# Editing a nanobody against a Bradyrhizobium DUF4440 protein

The target was a DUF4440 domain-containing protein from Bradyrhizobium: MTVEPLPTASAGVVEFFRDWLETFAGYVREVDYASARPLFHPDVLAFGTHNDVIPGLDQWVTTQWDNVWPKTTGFRFVLDQTSVLASSDGSMATVIAPWTSTGYHPDDSAFPRPGRATMIFSRNGDGWLCVHSHMSLNRGVPQASHANRPVKAR

The starting nanobody, numbered sequentially along its chain, was: EVQLLESGGGLVQPGGSLRLSCAASGRPLIIRSVAWFRQAPGKERELVSEIRNNGSINYADSVKGRFTISRDNSKNTLYLQMNSLKPEDTAVYYCNAEVQGIDSVVDYWGQGTLVTVSS

Co-folded model of the target and the binder:
């Protein structure tokens, strides 16, 4: 039995998702939920860093985004370590990306807060919607962060 | 499809200020950059300032410290605050959005707004 190569996405699809990641990370840094919401299927299935499966975007916002985005800063994906896989029919794609951010202790001192993401996308018309997001912190990174930035738009 | 409409141009004395606005109709999901360009008579169009999707903001050397680019996502509007204007700033100013589509990058341009700095 011959093992096929990984189904790496075409260069155009990779470029699209690199720009998607940059755009999403910008909304995280701005704490701009309203601008970020259309990037996701309303029934998106998510893992946060400490919850079981979170079904749906509204629930994901209240259980995870509210506890992370305003409490951290500097969220960015590590694009040169990002991989994109695609189904043979082009209907699904998987983005595998490390990310970095800054966390804050209760005394306001900063600490590095890196992690990784696996995100799954489904074609929707002429575009893509994220249908699954799995975010995890790197080993040893504190779960809690204590910045307190306002949500720019819900 | 995106349509861009500039406003705020006009005649101003050297040392004066103007604020340009660019209203967008439609909002593509993946915008790589939004920018102001200008074209003076007899010259090629040049980048004045841009905001990229990675958060970086760039200015042409000739405008650093005098011009400020900003955007308001809730209003789909890009701004250029121009202070300490000089005769050299006289040009038609164009709003630009660089949009990442599935297969290609597409530029959208406004019609331009004239800024004249004259004593």
């Amino acid at each position: 039995m011959t093992v096929e190569p990984l189904p790496t996405a075409s260069a155009g699809v990779v470029e699209f998702f690199r720009d998607w990641l940059e755009t999403f990370a910008g909304y995280v840094r701005e704490v701009d939920y309203a601008s970020a919401r259309p990037l996701f299927h309303p029934d998106v299935l998510a893992f946060g860093t400490h919850n079981d499966v979170i079904p749906g975007l509204d629930q994901w916002v209240t259980t995870q985004w509210d506890n992370v985005w305003p409490k951290t800063t500097g969220f960015r994906f590590v694009l040169d370590q990002t991989s994109v896989l695609a189904s043979s029919d082009g209907s699904m794609a998987t983005v595998i990306a490390p990310w970095t951010s800054t966390g804050y202790h209760p005394d306001d001192s900063a600490f590095p807060r890196p992690g990784r993401a696996t995100m799954i996308f489904s074609r929707n018309g002429d575009g893509w919607l994220c249908v699954h997001s799995h975010m995890s912190l790197n080993r040893g990174v504190p779960q809690a962060s204590h910045a307190n930035r306002p949500v720019k738009a819900r | 499809e995106v349509q861009l409409l500039e406003s705020g141009g006009g005649l101003v004395q050297p040392g004066g200020s103007l604020r340009l606005s660019c209203a967008a109709s439609g909002r593509p999901l993946i915008i790589r950059s939004v920018a102001w360009f200008r074209q003076a008579p007899g010259k090629e169009r040049e980048l004045v300032s841009e905001i990229r999707n990675n958060g970086s903001i760039n200015y042409a050397d000739s405008v650093k410290g005098r011009f400020t680019i900003s955007r308001d996502n809730s209003k789909n509007t890009l701004y250029l605050q121009m202070n300490s204007l000089k005769p050299e700033d006289t040009a038609v100013y164009y709003c630009n959005a660089e949009v990442q589509g599935i297969d290609s990058v597409v530029d959208y341009w406004g019609q331009g707004t004239l800024v004249t700095v004259s004593s």

All structures and binding outcomes here were computed predictions, and none was measured in an experiment.

## Lysine in place of Arg27, valine in place of Ile30

In a phrase, the prediction for lysine at 27 with valine at 30 was much worse. In the starting binder's CDR1, Arg27 hydrogen-bonded to target Ser35, and Ile30 lay against target Phe16, Asp19, Trp20 and Thr23. The candidate could not be placed reliably, and either shortened side chain might have been responsible.

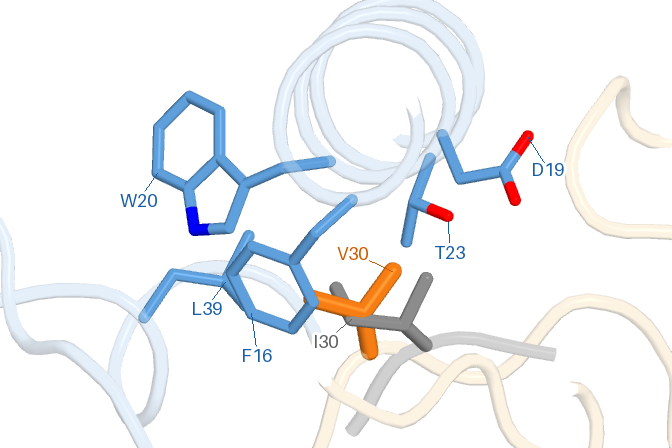
Valine (orange) in place of Ile30 (gray), with target residues including Phe16, Trp20 and Thr23 in blue. Throughout, dashed lines are the polar contacts of just the one model drawn; only those that persist from model to model count as bonds in the text.

## Histidine in place of Asn53, glutamate in place of Asn54

Histidine at 53 with glutamate at 54 was expected to weaken the complex greatly. In CDR2, Asn53 had touched target Glu22, while Asn54 made backbone hydrogen bonds with target Arg29 and Arg76. No dependable pose emerged to show which edit mattered.

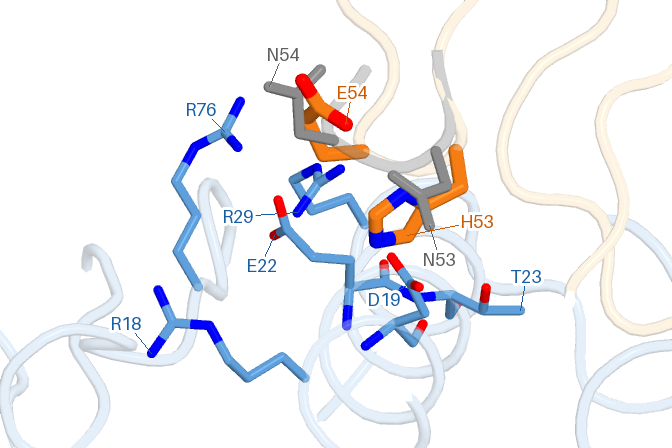
His53 and Glu54, overlaid on the earlier pose, near target Glu22, Arg29 and Arg76.

## Glycine in place of Ile102

What glycine at 102 did to predicted binding was weaken it sharply. Ile102, in CDR3, had rested on target Asp126 and Trp128, and without it the binder's placement became uncertain. Glycine removes a hydrophobic side chain and loosens the backbone, and both may have hurt.

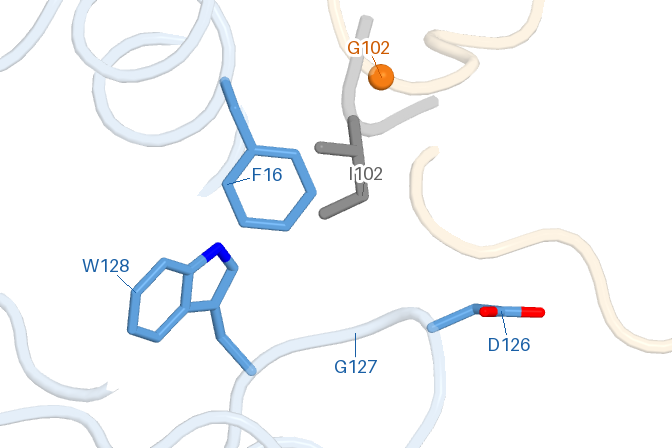
Glycine in place of Ile102, overlaid on the earlier pose, near target Asp126 and Trp128.

## Arginine in place of Gln100

My short verdict on arginine at 100, as modelled, was far better. Gln100, in CDR3, had leaned on target Phe16 and Asp19. Arginine kept those contacts, reached target Glu15 and formed a salt bridge with Asp19. A long, positive side chain seemed well matched to this acidic stretch of helix, and the candidate became the incumbent.

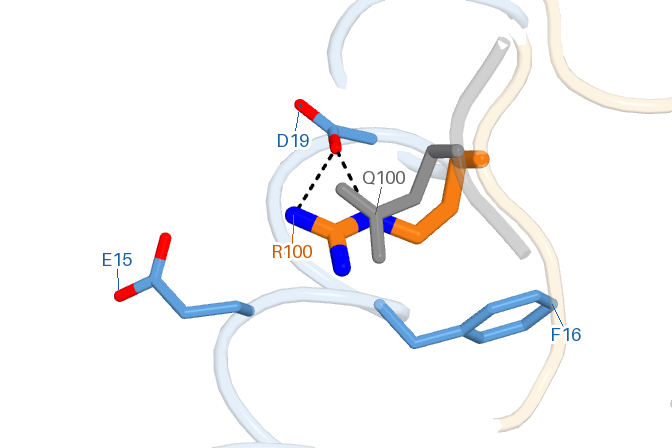
Arginine in place of Gln100, beside target Glu15, Phe16 and Asp19.

## Glutamate in place of Ile30

Glutamate at 30 was predicted to destabilize the complex severely. The incumbent's isoleucine sat against target Phe16, Trp20 and Asp19, whereas the candidate found no convincing pose. A carboxylate would probably be costly to bury against aromatic rings, especially next to another acid.

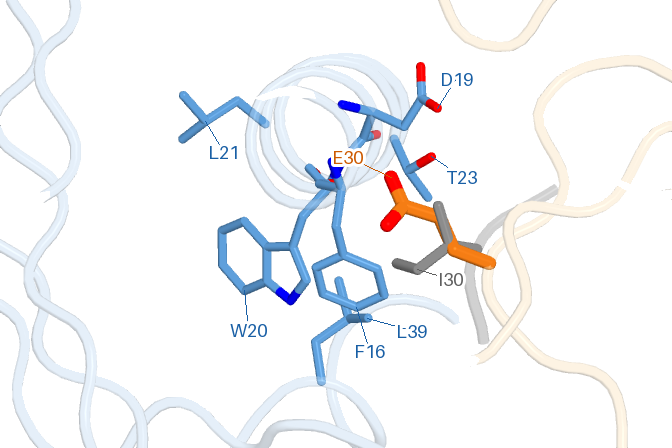
Glutamate in place of Ile30, overlaid on the earlier pose, near target Phe16, Asp19 and Trp20.

## Arginine in place of Asn53, valine in place of Ile102

What arginine at 53 and valine at 102 did together was cut predicted binding steeply. Where Asn53 had simply touched target Glu22, arginine formed salt bridges with target Asp19 and Glu22. But Ile102 had spanned target Arg123, Asp126, Gly127 and Trp128, and valine kept only Gly127. Hydrogen bonds from binder Asn54 to target Arg76 and binder Asn73 to target Asp32 also disappeared. These losses apparently outweighed the new charge pairs.

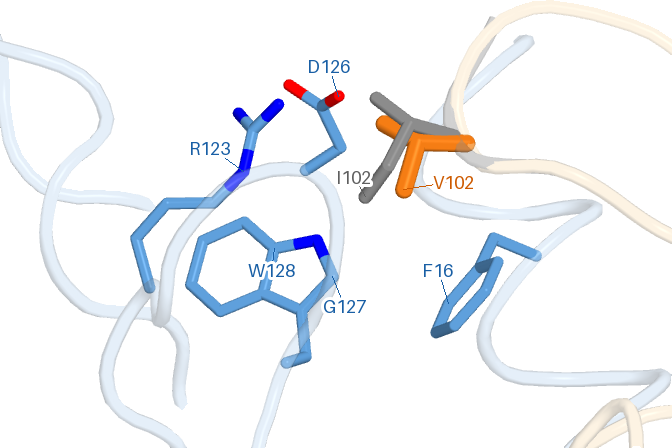
Valine in place of Ile102, with target Arg123, Asp126, Gly127 and Trp128.

## Alanine in place of Gly101

In a word, the prediction for alanine at 101 was neutral. Glycine and alanine both merely grazed target Phe16, so the added methyl group seemed to have little to do. The incumbent kept its glycine.

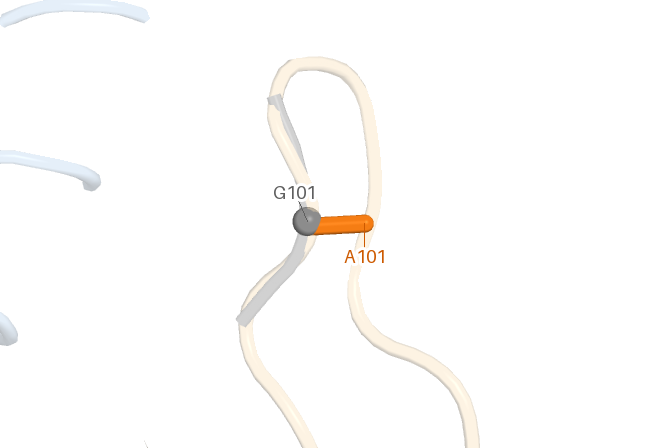
Alanine in place of Gly101, with no target residue near enough to draw.

## Tyrosine in place of Arg32, glutamate in place of Arg100

Tyrosine at 32 with glutamate at 100 was expected to leave the complex much weaker. Both binder arginines had formed salt bridges with target Asp19. The candidate had no trustworthy pose, plausibly because it removed those positive charges and offered an acid to an acidic surface.

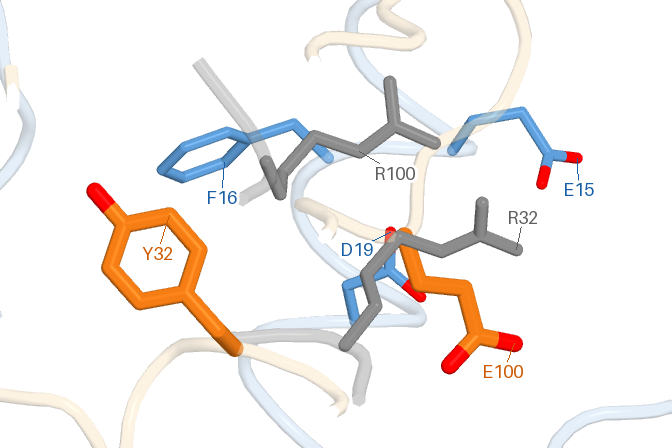
Tyr32 and Glu100, overlaid on the earlier pose, near target Glu15, Phe16 and Asp19.

## Tyrosine in place of Ile30

What tyrosine at 30 did to modelled binding was weaken it greatly. Isoleucine's fit against target Phe16, Asp19 and Trp20 gave way to an uncertain placement. I suspected that the rigid phenol ring was too bulky for this spot.

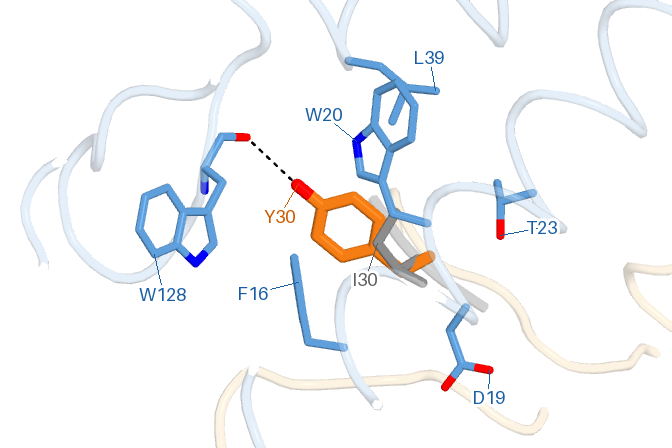
Tyrosine in place of Ile30, with target Phe16, Asp19, Trp20 and Leu39.

## Glutamine in place of Ile31

Put briefly, the computed result for glutamine at 31 was far worse. Ile31 had only brushed target Thr23, yet the candidate could not be positioned with confidence. The contacts did not explain this, though the isoleucine may have helped to shape CDR1.

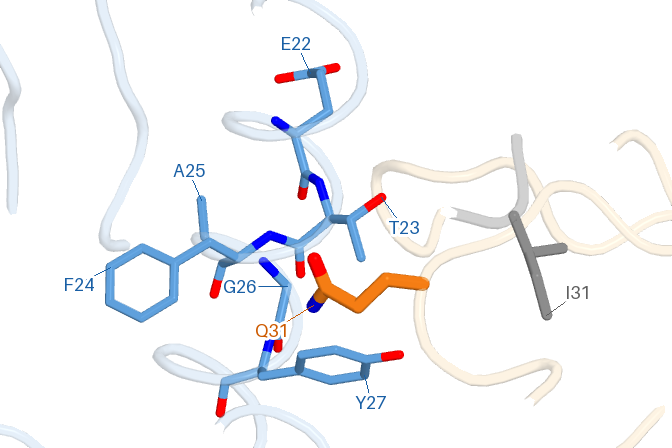
Glutamine in place of Ile31, overlaid on the earlier pose, near target Glu22, Thr23 and Tyr27.

## Leucine in place of Ile30, valine in place of Asn54

Leucine at 30 with valine at 54 was predicted to weaken the complex substantially. Leucine preserved the contacts with target Phe16, Asp19 and Trp20 and added Thr23. Valine lost the backbone hydrogen bonds to target Arg29 and Arg76 and settled against target Glu22, which binder Asn53 no longer touched. The visible damage was in CDR2, although the pairing left leucine's share unknown.

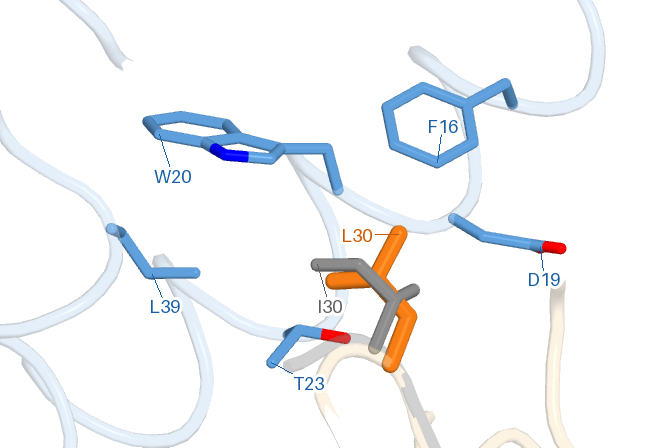
Leucine in place of Ile30, with target Phe16, Asp19, Trp20 and Thr23.

## Aspartate in place of Asn54, arginine in place of Gly101

What aspartate at 54 and arginine at 101 did to predicted binding was strengthen it. Aspartate, close to asparagine in shape, retained the backbone hydrogen bonds to target Arg29 and Arg76, though it put a negative charge near target Glu22. Arg101, like the glycine, only skimmed target Phe16.

The contacts offered no clear reason for the gain. Longer-range attraction, of Asp54 to the target's arginines or of Arg101 to its acids, was possible, but neither edit could be credited alone. Both joined Arg100 in the new incumbent.

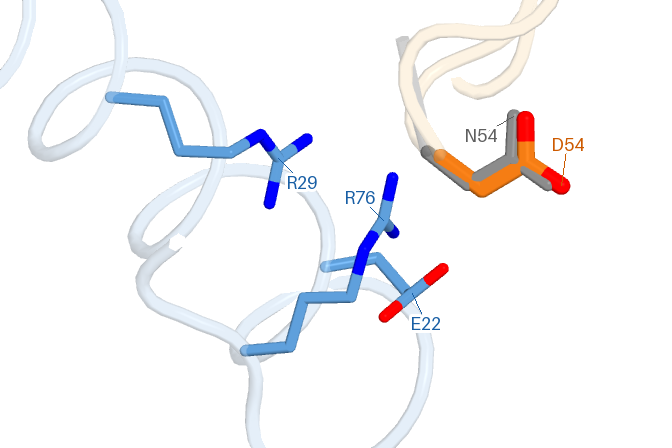
Aspartate in place of Asn54, with target Glu22, Arg29 and Arg76.

## Lysine in place of Arg100

My summary of lysine at 100, as predicted, was much worse. It still lay along target Glu15, Phe16 and Asp19, but its salt bridge moved from Asp19 to Glu15, which binder Arg32 now also engaged. Positive charge alone seemed insufficient here, and arginine's longer reach and flat guanidinium may have suited Asp19 better.

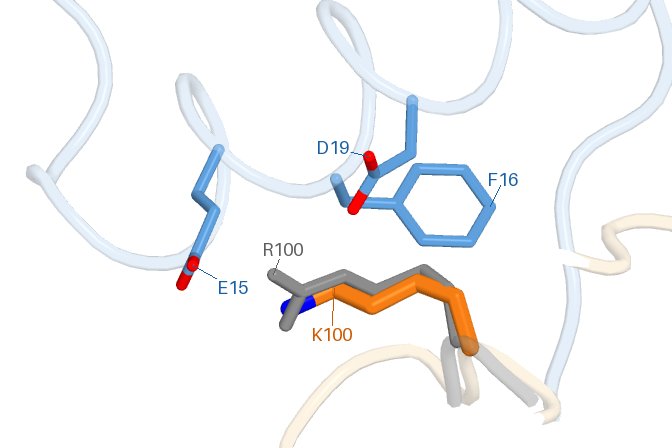
Lysine in place of Arg100, beside target Glu15, Phe16 and Asp19.

## Leucine in place of Ile102

Leucine at 102 was expected to leave the complex about as stable as before. It held on to target Arg123 and Trp128 but let go of Asp126 and Gly127, while binder Arg27 gained a hydrogen bond to target Tyr27. An equally large aliphatic side chain reaching Trp128 appeared to be enough. The incumbent kept isoleucine.

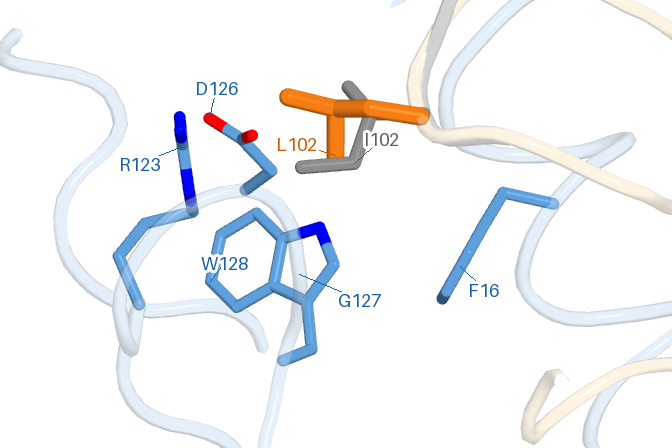
Leucine in place of Ile102, with target Arg123, Asp126, Gly127 and Trp128.

## Leucine in place of Asn53

What leucine at 53 did to computed binding was weaken it. Asparagine had contacted target Glu22, and leucine extended this to Asp19 and Thr23. Next door, binder Asp54 escaped the like charge of Glu22 but lost its backbone hydrogen bond to target Arg29. The broader contact may have come at the price of shifting CDR2.

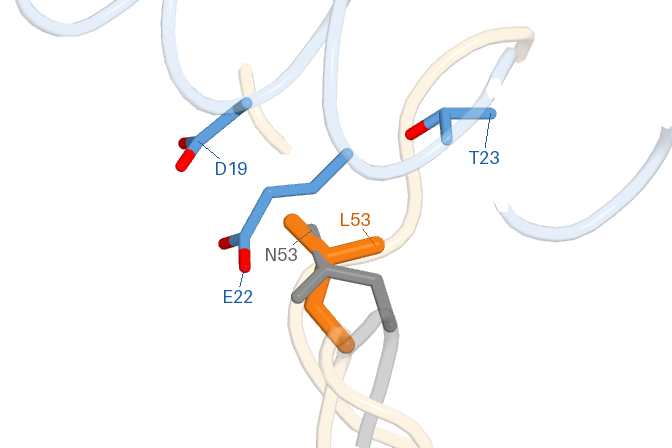
Leucine in place of Asn53, with target Asp19, Glu22 and Thr23.

## Asparagine in place of Leu29, lysine in place of Arg100

In short, asparagine at 29 with lysine at 100 was modelled as far worse. Leu29 had rested on target Pro38, whereas asparagine made only glancing contact with target Pro38, Leu39, Gly127 and Trp128. Lysine again paired with target Glu15, this time leaving Asp19 altogether. New hydrogen bonds from binder Asn53 to target Thr23 and the Asp19 backbone did not compensate. Since lysine alone had fared so poorly, the cost of Asn29 remained unclear.

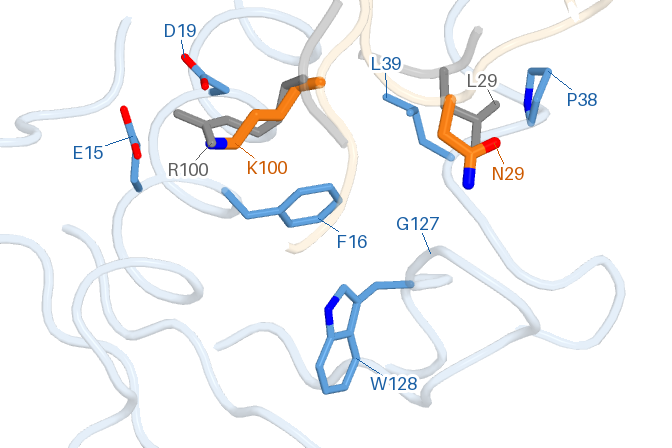
Asn29 and Lys100, with target Glu15, Phe16, Asp19, Pro38 and Trp128.

## Phenylalanine in place of Ile30, leucine in place of Ile31

Phenylalanine at 30 with leucine at 31 was expected to weaken the complex markedly. The ring kept isoleucine's contacts with target Phe16, Trp20 and Thr23 but traded Asp19 for Leu39. Leu31 lacked even the former light touch on target Thr23, and binder Asn73 lost its hydrogen bond to target Asp32. Either edit might have changed how the binder sat, and neither was kept.

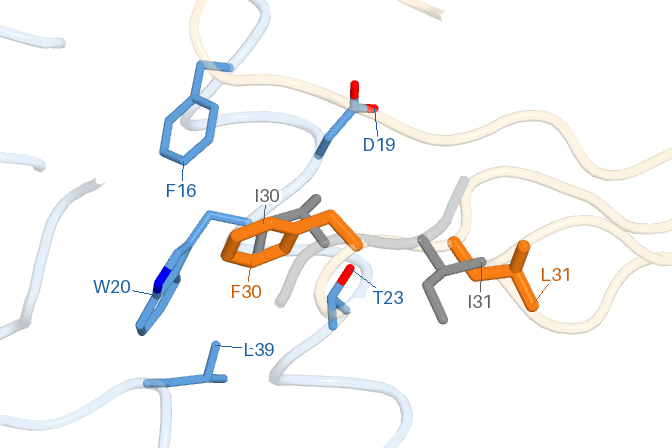
Phe30 and Leu31, with target Phe16, Asp19, Trp20, Thr23 and Leu39.

## The design with Asp54, Arg100 and Arg101

The best design carried aspartate in place of Asn54 and arginines in place of Gln100 and Gly101. It had a confidently modelled interface and was predicted to bind far better than the starting nanobody.

Its sequence was: EVQLLESGGGLVQPGGSLRLSCAASGRPLIIRSVAWFRQAPGKERELVSEIRNDGSINYADSVKGRFTISRDNSKNTLYLQMNSLKPEDTAVYYCNAEVRRIDSVVDYWGQGTLVTVSS

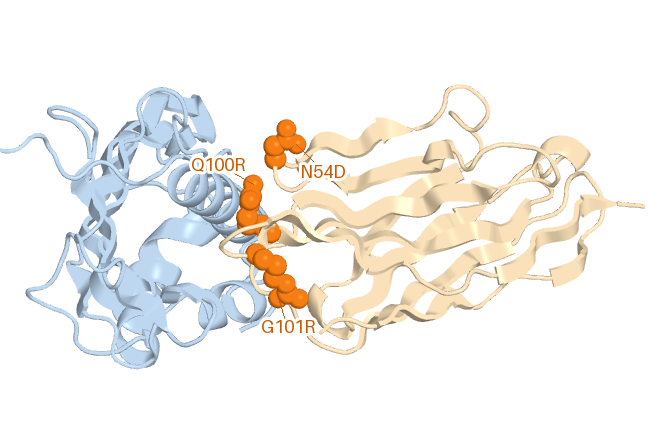
The final complex, with the target pale blue, the binder pale orange and the side chains of binder Asp54, Arg100 and Arg101 as orange spheres.

## What this target wants from a binder

The predictions favored positive charge facing target Asp19, supplied by binder Arg32 and Arg100. Arginine at 100 was the only edit that helped in isolation, and lysine could not stand in for it. They also favored medium-sized aliphatic side chains: isoleucine at binder position 30 against target Phe16 and Trp20, and isoleucine or leucine at 102 against target Arg123 and Trp128. Binder Leu29 added contact with target Pro38, and binder Ile31 seemed worth keeping despite its faint contact.

In CDR2, the preference was for small polar residues, with asparagine at 53 and aspartate or asparagine at 54 preserving the backbone hydrogen bonds to target Arg29 and Arg76. Framework Asn73 contributed hydrogen bonds to target Glu30 and Asp32, while binder position 101 appeared tolerant.

The predictions argued against an acid or a bulky ring at 30, glutamine at 31, leucine at 53 and a smaller residue at 102. New contacts generally did not pay when the established salt bridges and hydrogen bonds were lost along the way.